# Fitting an antibody to a heptose bisphosphate phosphatase

A lone tryptophan marks this site, sharing a hydrophobic patch with phenylalanines and a methionine beside a stretch rich in acidic residues. The target is D,D-heptose 1,7-bisphosphate phosphatase from an unclassified Oleiphilus, possibly just one domain of it, and the binder is an antibody Fv.

Target sequence: MTTPTRKALLLDRDGVINVNHGYVHRQEDCDFVDGIFDLCKEAQRKSYAIIIVTNQSGIARKYYDEATFQSFTHWIESMFSKQGIRVQHTYHCPHHPKFSQPCTCRKPRPGMITKATRDFKLRLAESILVGDSSSDVSVARTAGVGKAVLFKDPNVHSAHRSRIFPELYLEKSKRFYKTRSLSSVTRLL

Starting Fv: VH: QVQLVQSGAEVKKPGASVKVSCRASGYTYTSNYISWVRQAPGQGLEWMGWIHLKYGFTDYSQKLQGRVTMTTDTSTNTVYMELRTLQSDDTAVYYCARKVYIPIGGGGYREELVWGQGTTVTVSS VL: DVVMTQSPLSLPVTLGQPASISCRSSQSLQEPSGESYLNWFQQGPGQSPRRLIYKASNRDSGVPDRFSGSGSGTDFTLKISRVEAEDVGVYYCMQSLQLPYTFGGGTKVEIK

Co-folded model of the target and the binder:
Amino acid sequence: MTTPTRKALLLDRDGVINVNHGYVHRQEDCDFVDGIFDLCKEAQRKSYAIIIVTNQSGIARKYYDEATFQSFTHWIESMFSKQGIRVQHTYHCPHHPKFSQPCTCRKPRPGMITKATRDFKLRLAESILVGDSSSDVSVARTAGVGKAVLFKDPNVHSAHRSRIFPELYLEKSKRFYKTRSLSSVTRLL
Amino acid sequence: QVQLVQSGAEVKKPGASVKVSCRASGYTYTSNYISWVRQAPGQGLEWMGWIHLKYGFTDYSQKLQGRVTMTTDTSTNTVYMELRTLQSDDTAVYYCARKVYIPIGGGGYREELVWGQGTTVTVSS
Amino acid sequence: DVVMTQSPLSLPVTLGQPASISCRSSQSLQEPSGESYLNWFQQGPGQSPRRLIYKASNRDSGVPDRFSGSGSGTDFTLKISRVEAEDVGVYYCMQSLQLPYTFGGGTKVEIK
Repeated sequence: MTTPTRKALLLDRDGVINVNHGYVHRQEDCDFVDGIFDLCKEAQRKSYAIIIVTNQSGIARKYYDEATFQSFTHWIESMFSKQGIRVQHTYHCPHHPKFSQPCTCRKPRPGMITKATRDFKLRLAESILVGDSSSDVSVARTAGVGKAVLFKDPNVHSAHRSRIFPELYLEKSKRFYKTRSLSSVTRLL
Repeated sequence: QVQLVQSGAEVKKPGASVKVSCRASGYTYTSNYISWVRQAPGQGLEWMGWIHLKYGFTDYSQKLQGRVTMTTDTSTNTVYMELRTLQSDDTAVYYCARKVYIPIGGGGYREELVWGQGTTVTVSS
Repeated sequence: DVVMTQSPLSLPVTLGQPASISCRSSQSLQEPSGESYLNWFQQGPGQSPRRLIYKASNRDSGVPDRFSGSGSGTDFTLKISRVEAEDVGVYYCMQSLQLPYTFGGGTKVEIK
């Protein structure tokens, strides 16, 4: 067994990379979230591997197929590449409990992160996960990811436009950050 | 509300270039893609391509590949469409357009497409 | 490129009566969800185009409910339930399933 050698920035896609318009699978509907490219550039400069881990239940729901997802993913990765960012891999779960067989990959289950750890020899305790839902925080804890960040884009959710939600703060667990700004996550790198 | 304001009319000679601007303004939930559509006199509409306002990602129609360049200036929320090696059949009104998302309770959205006023480009010898 | 064919090319109409315009694509505009990426545009004399319909049957914000779209796959229809004077102009369909987006040739609507 080789010693884990790499730390990672693990990113949810919908709501973190692209604005979540619901089952986004087309270039025309892809709005990149403010600060995502700058966050990834800084993480890369600090030797974090950039890895995407995403639930894609639209495939189980037959809203788009695997080929459509892969084509869109390839386009996203090429846009990151044009920004000088190398996405090491995109892991996805095409399943949903109501529309497909049970799986181990759908967040908050850790299958995608477990596979990423094996594939890239990740030091999860030194890694950061950024997601927009409670399943992202839960999978980070289950898999042993060192820092979890819950991001809520105030420009998309009117309920999250409130000024009561600070720019970046540590929740009571001290292993769980909340933020309304992806640029603030650079302070955790 | 969301507005797109284009630069004024241009008269050019064959072989020259033209650069049309489109400035976006307004507070609302919008797509950052700005499309360019042109219409020759007495003719239909032709999609030219689009550009991402923030990051400058582009896709162009194959007919115009090699002659068109779109750029963005994020400090002024302005996109530019430059068409090079102009020919007489490039005489047209050039429009920019942008999608707006309008919330309708329950987390859903209705769409609206907003247009610039058009820029007439005349190519004559 | 996807070819869009409209009919009729010219449509004389009577105020207060229904009108119907057809659009056909050279290949299916339908994705696995069942959605068809077909749009309808209206252009009055001397005006910028205005989108009426997206995804075959959804009206843009502010578009009167006398306009309706229907169809799926390759065959689409725009209907005006009761023609008004301001409805004169040229109507275009456009596919937005794949790049490059392509327009139909247009249908000129005129009052008889």

All structures and outcomes here come from computation, not measurement. Numbering is sequential along each chain. Binder residues are labelled VH or VL, and unlabelled residues belong to the target. Each round is compared with the parent sequence, the best design so far.

## The acidic stretch and the His21–His25 loop

Round 1 puts arginine in place of VH Asn32 and phenylalanine in place of both VH Tyr101 and VL Leu99, presumably making the binder inferior to the parent sequence. The arginine keeps a backbone hydrogen bond to Asp31 and adds a salt bridge to Asp34. VH Phe101 still rests against His21, and VL Phe99 only grazes Gln27. However, VH Tyr29 loses its hold on Val19 and His21, which may offset the gain.

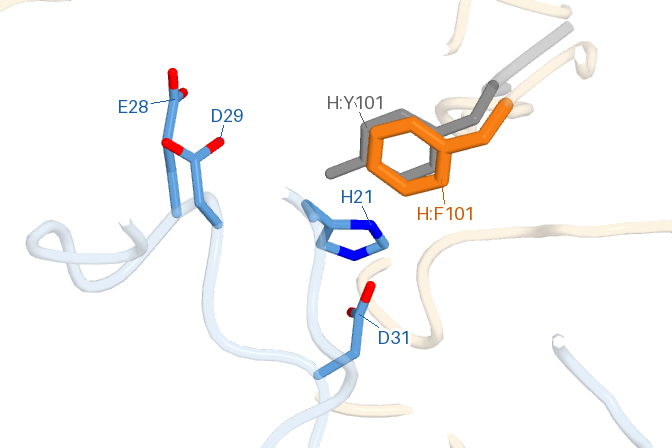
Phenylalanine in place of VH Tyr101 near His21, Glu28, Asp29 and Asp31, with the old side chain gray, the new one orange and target residues blue. Throughout, dashed lines are the polar contacts of just the one model drawn; the text goes by what most predictions agree on, which may be fewer bonds.

In round 2, serine in place of VH Tyr29, tyrosine in place of VH Asn32 and arginine in place of VH Tyr33 make for a better predicted binder. The first two positions give up their contacts. But where the old VH Tyr33 merely brushed the surface, arginine hydrogen-bonds to the Gln27 backbone and lies against Glu28. A long, positive side chain plausibly suits this acidic stretch. All three substitutions enter the parent sequence.

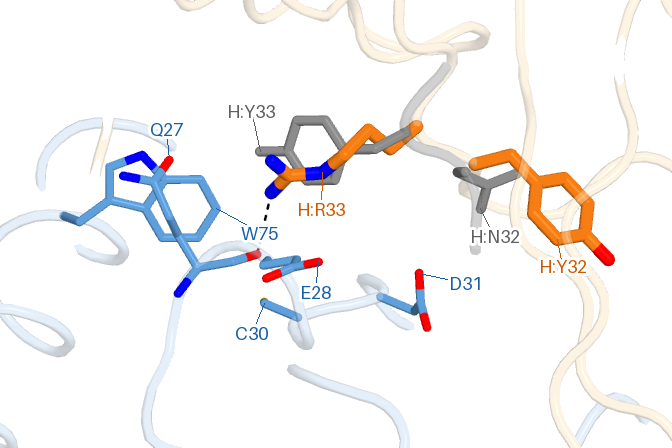
VH Arg33 and VH Tyr32 with Gln27, Glu28, Cys30, Asp31 and Trp75.

Where round 3 puts tyrosine in place of VH Ser29, methionine in place of VL Glu31 and tryptophan in place of VL Tyr101, predicted affinity slips. The new rings reach Asn155, Val156 and Glu28. Methionine cannot keep the glutamate's hydrogen bond to His25, and that loss may outweigh the added packing.

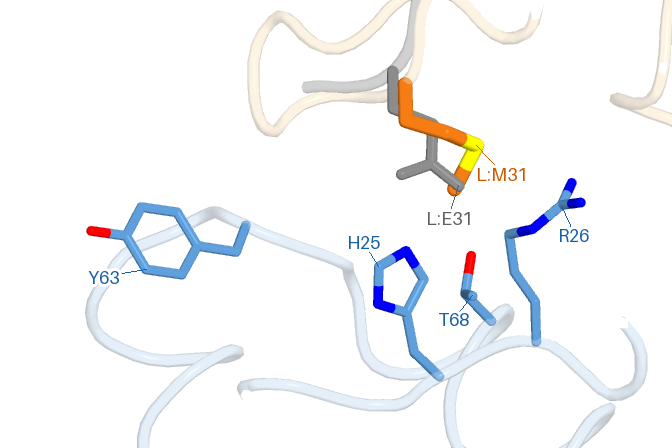
Methionine in place of VL Glu31, near His25, Arg26 and Tyr63.

Carrying glycine in place of VH Ser31, leucine in place of VH Tyr101 and tryptophan in place of VL Tyr37, the round 4 binder forms a weaker modelled interaction than the parent sequence. Glycine gains a backbone hydrogen bond to Asp31, and tryptophan stays against Arg26. Leucine still meets His21 but loses the tyrosine's hydrogen bonds to His21 and Asp31, a likely cost.

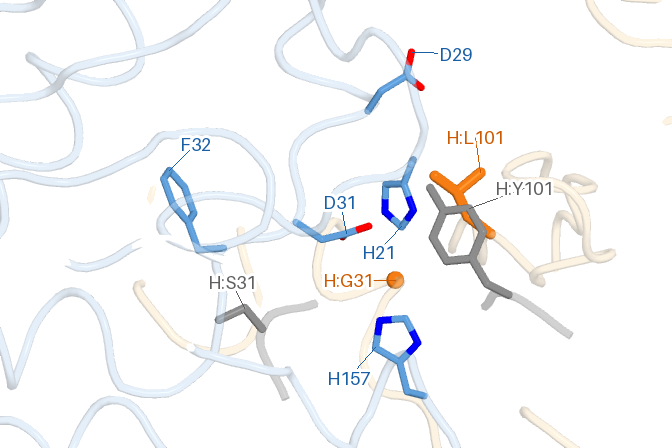
VH Leu101 and VH Gly31 with His21, Asp29, Asp31 and Phe32.

## The hydrophobic patch and the Arg26 region

Adding glutamine in place of VH Phe57 and tryptophan in place of VL Pro32 in round 5 should make binding far weaker. No reliable complex emerges. In the parent sequence, VH Phe57 nestles among Phe32, Phe37, Met79, Lys82 and Gln83, a largely oily surface that a polar amide would probably cover poorly.

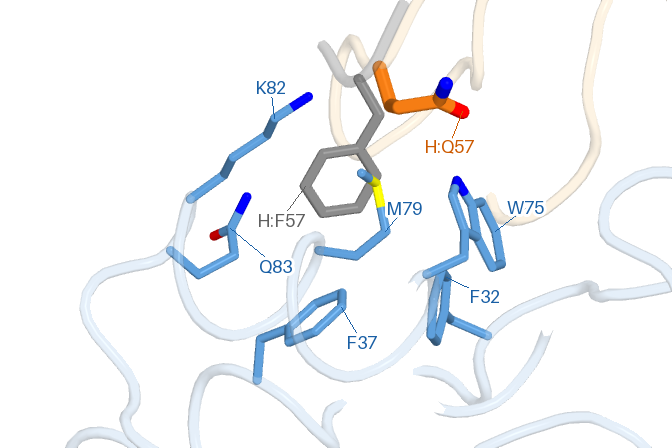
Glutamine in place of VH Phe57, with Phe32, Phe37, Trp75 and Met79.

In round 6, glutamate in place of VH Arg33, histidine in place of VH Phe57 and asparagine in place of VL Tyr101 presumably leave the binder far inferior. Its placement is again uncertain. Chemistry suggests two problems: a negative charge where arginine met Glu28, and a smaller, more polar ring at the hydrophobic patch.

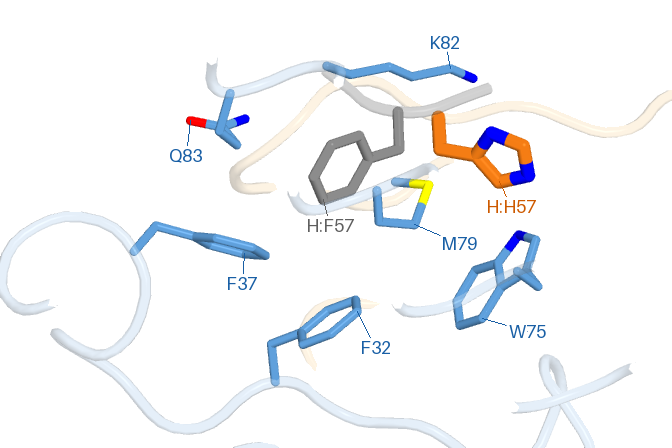
Histidine in place of VH Phe57, with Phe32, Phe37, Met79 and Lys82.

Round 7 puts threonine in place of VH Ser29, phenylalanine in place of VH Asp59 and arginine in place of VL Tyr37, making for a much worse predicted binder. Threonine and phenylalanine hardly reach the target. The arginine forms a salt bridge with Asp29 but sits close to Arg26, where the tyrosine used to rest, so repulsion may contribute.

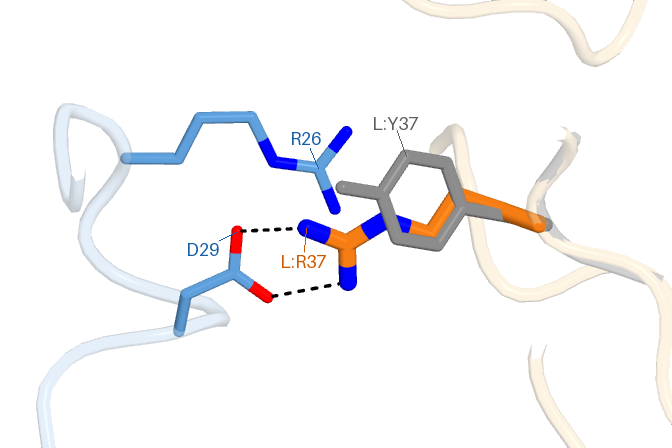
Arginine in place of VL Tyr37 near Arg26 and Asp29, with the old binder laid onto the new pose.

With arginine in place of VH Tyr101, tryptophan in place of VH Tyr109 and lysine in place of VL Tyr37 in round 8, computed affinity falls. The arginine pairs with Asp29 and Asp31, the lysine pairs with Glu28 and Asp29, and the tryptophan reaches His21. Yet the lysine also brings positive charge near Arg26. Extra salt bridges need not pay, perhaps because charged groups must shed water to form them.

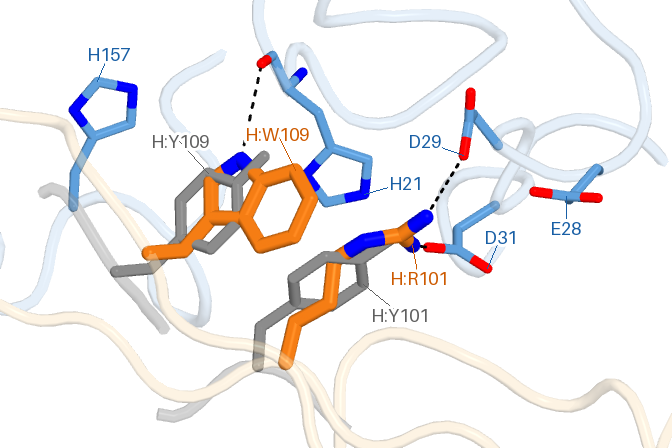
VH Arg101 and VH Trp109 with His21, Glu28, Asp29 and Asp31.

Carrying leucine in place of VH Phe57 and tyrosine in place of VL Glu31, the round 9 binder is predicted to interact far more weakly. The complex cannot be modelled with confidence. The substitutions remove both the ring at the hydrophobic patch and the carboxylate that bonds to His25, and either could matter.

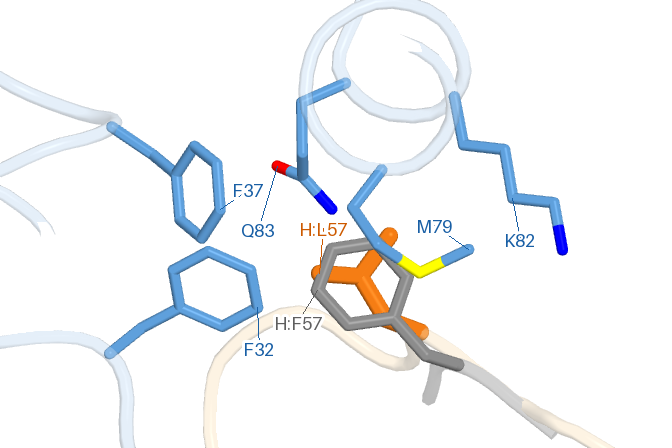
Leucine in place of VH Phe57, with Phe32, Phe37, Met79 and Gln83.

Adding isoleucine in place of VH Tyr55, phenylalanine in place of VH Tyr101 and valine in place of VH Tyr109 in round 10 should weaken binding greatly. Isoleucine touches Phe32 as well as Phe37, and valine makes no lasting contact. Without a hydroxyl, VH Phe101 loses the hydrogen bonds to His21 and Asp31. VH Lys54 also parts from Asp34 and VH Phe57 from Phe37, suggesting a wider disturbance.

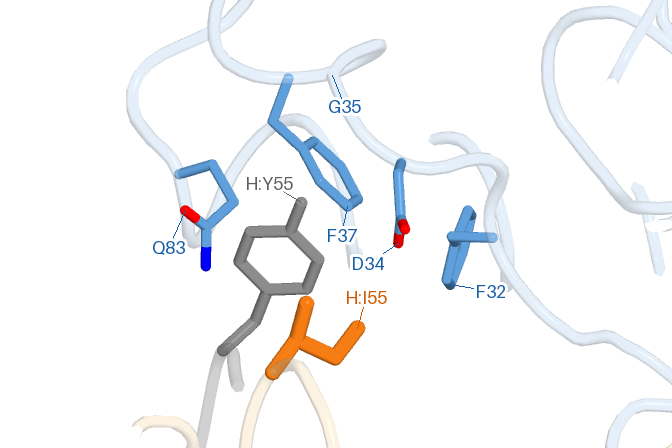
Isoleucine in place of VH Tyr55, near Phe32, Asp34 and Phe37.

## Trp75, the Tyr64 loop and the central polar contacts

In round 11, serine in place of VH Thr28, phenylalanine in place of VH His52 and isoleucine in place of VL Pro32 presumably make the binder superior. The serine stays off the target. Histidine only skimmed Phe32, whereas phenylalanine settles against Phe32 and Trp75, although VH Trp50 loses touch with the latter. Isoleucine reaches Lys62, Tyr64 and Asp65 more fully than proline met that loop. Better nonpolar coverage at both places is a plausible explanation, and all three substitutions join the parent sequence.

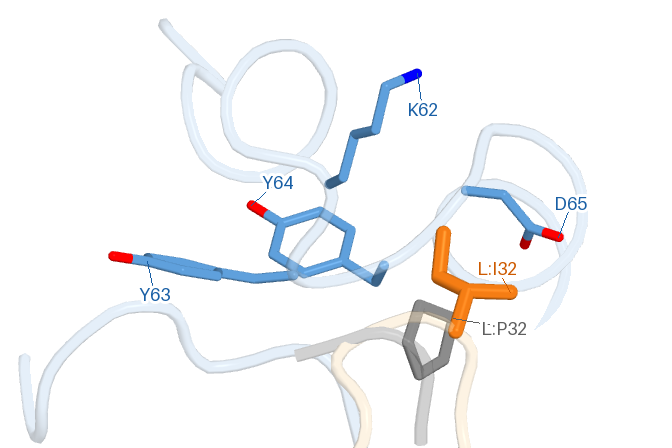
Isoleucine in place of VL Pro32, with Lys62, Tyr63, Tyr64 and Asp65.

Round 12 puts isoleucine in place of VH Tyr32, leucine in place of VH Phe57 and arginine in place of VL Tyr101, making for a worse predicted binder. Isoleucine finds no steady partner. Leucine keeps Phe37, Met79 and Lys82 but loses Phe32 and Gln83, so hydrophobicity without the ring's reach seems insufficient. The arginine trades a hydrogen bond to Glu28 for a salt bridge, but lies near the like-charged Arg26.

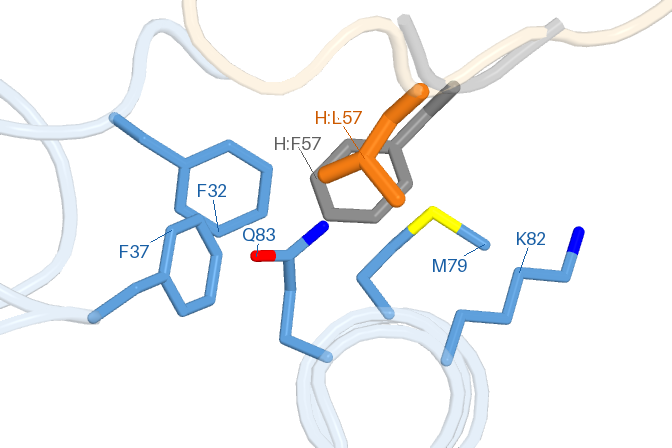
Leucine in place of VH Phe57, with Phe32, Phe37, Met79, Lys82 and Gln83.

Where round 13 puts asparagine in place of VH Arg33, serine in place of VL Tyr37 and tyrosine in place of VL Leu97, predicted affinity drops sharply. The shorter asparagine loses the bond to the Gln27 backbone, serine scarcely reaches Arg26, and the backbone hydrogen bond from VL position 97 to Arg26 disappears. Together these losses probably loosen the centre of the interface.

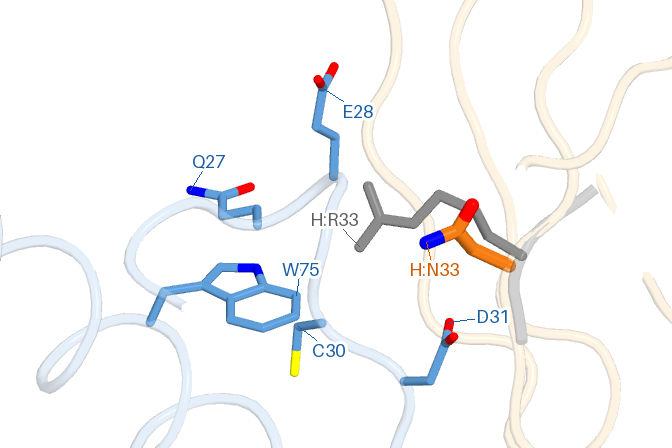
Asparagine in place of VH Arg33, near Gln27, Glu28, Cys30 and Asp31.

Carrying tyrosine in place of VH Ser31, alanine in place of VL Tyr37 and arginine in place of VL Tyr101, the round 14 binder forms a far weaker modelled interaction. The tyrosine spreads over Val19, Asp31 to Asp34 and Asn155 and hydrogen-bonds to Asp153. However, the serine's backbone bond with Phe32 is lost, as are neighbouring VH contacts. Arg26 loses its aromatic partner and gains a positive neighbour, even though VL Arg101 pairs with Glu28. Broad new contact apparently cannot compensate.

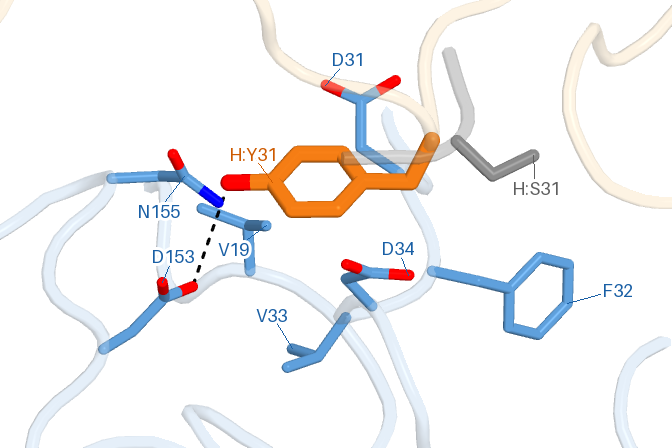
Tyrosine in place of VH Ser31, with Val19, Phe32, Asp34, Asp153 and Asn155.

Adding serine in place of VH Lys99 and phenylalanine in place of VL Leu97 in round 15 should make binding weaker. Serine cannot replace the lysine's salt bridges to Glu28 and Asp29, and the backbone hydrogen bond to Arg26 goes too. Either loss could account for the decline.

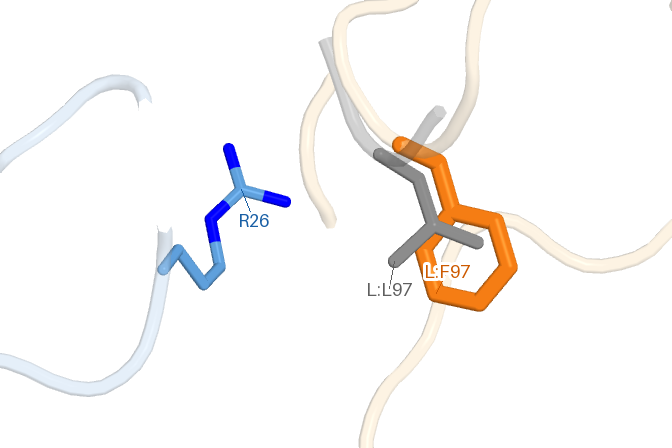
Phenylalanine in place of VL Leu97, near Arg26.

## In and around CDR-H2

In round 16, arginine in place of VH Leu53 and isoleucine in place of VH Leu113 presumably make the binder superior. Neither position holds a steady target contact before or after. VH Ser29 gains a backbone hydrogen bond to Asn155, but the contacts do not explain how these substitutions help. Both are carried forward.

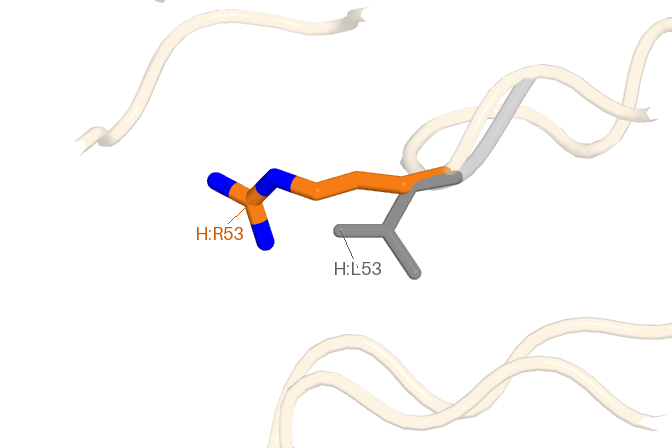
Arginine in place of VH Leu53, with no target residue close enough to draw.

Round 17 puts histidine in place of VH Ser31, isoleucine in place of VH Phe52 and methionine in place of VH Phe57, making for a much worse predicted binder. Histidine touches Asp34 but forfeits the backbone bond with Phe32. Isoleucine retains Phe32 and Trp75, while methionine loses Lys82 and Gln83. Flat rings may fill this patch better than aliphatic chains do.

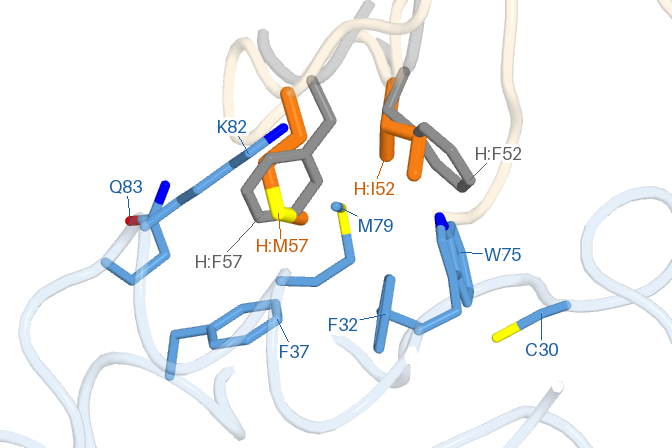
VH Met57 and VH Ile52 with Phe32, Phe37, Trp75, Met79, Lys82 and Gln83.

## What the target wants

The best design is that of round 16, which also carries the substitutions of rounds 2 and 11 and is predicted to bind far better than the starting Fv.

Final Fv: VH: QVQLVQSGAEVKKPGASVKVSCRASGYSSTSYRISWVRQAPGQGLEWMGWIFRKYGFTDYSQKLQGRVTMTTDTSTNTVYMELRTLQSDDTAVYYCARKVYIPIGGGGYREEIVWGQGTTVTVSS VL: DVVMTQSPLSLPVTLGQPASISCRSSQSLQEISGESYLNWFQQGPGQSPRRLIYKASNRDSGVPDRFSGSGSGTDFTLKISRVEAEDVGVYYCMQSLQLPYTFGGGTKVEIK

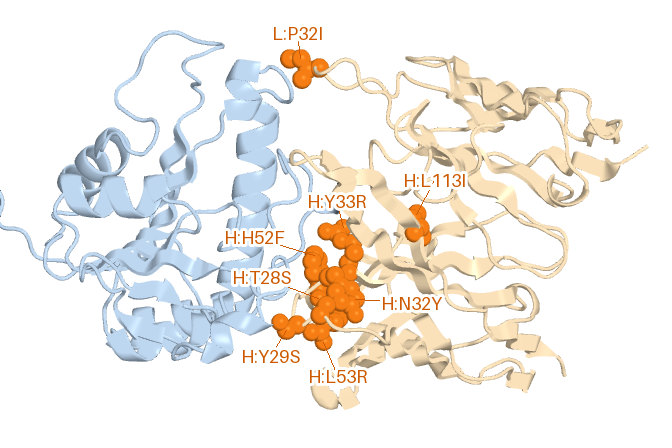
The final complex, with the target pale blue, the binder pale orange and side chains that differ from the start as orange spheres.

Because substitutions came in groups, preferences at single positions are inferences. The predictions favor aromatic rings at VH Phe52, VH Tyr55 and VH Phe57 over the hydrophobic patch. Along the acidic stretch they favor long, positive side chains at VH Arg33, VH Lys54 and VH Lys99, with a hydroxyl-bearing ring at VH Tyr101. Small residues at VH Ser29 and VH Ser31 allow close hydrogen bonding to Asn155 and the Phe32 backbone. On the light chain, they favor VL Glu31 bonding to His25, nonpolar VL Ile32 against Tyr64, and neutral rings at VL Tyr37 and VL Tyr101 beside Arg26 and Glu28.

The predictions disfavor polar or aliphatic replacements for VH Phe57, positive charge near Arg26, and bulky rings at VH position 31 or VL position 97, where they accompany the loss of backbone hydrogen bonds.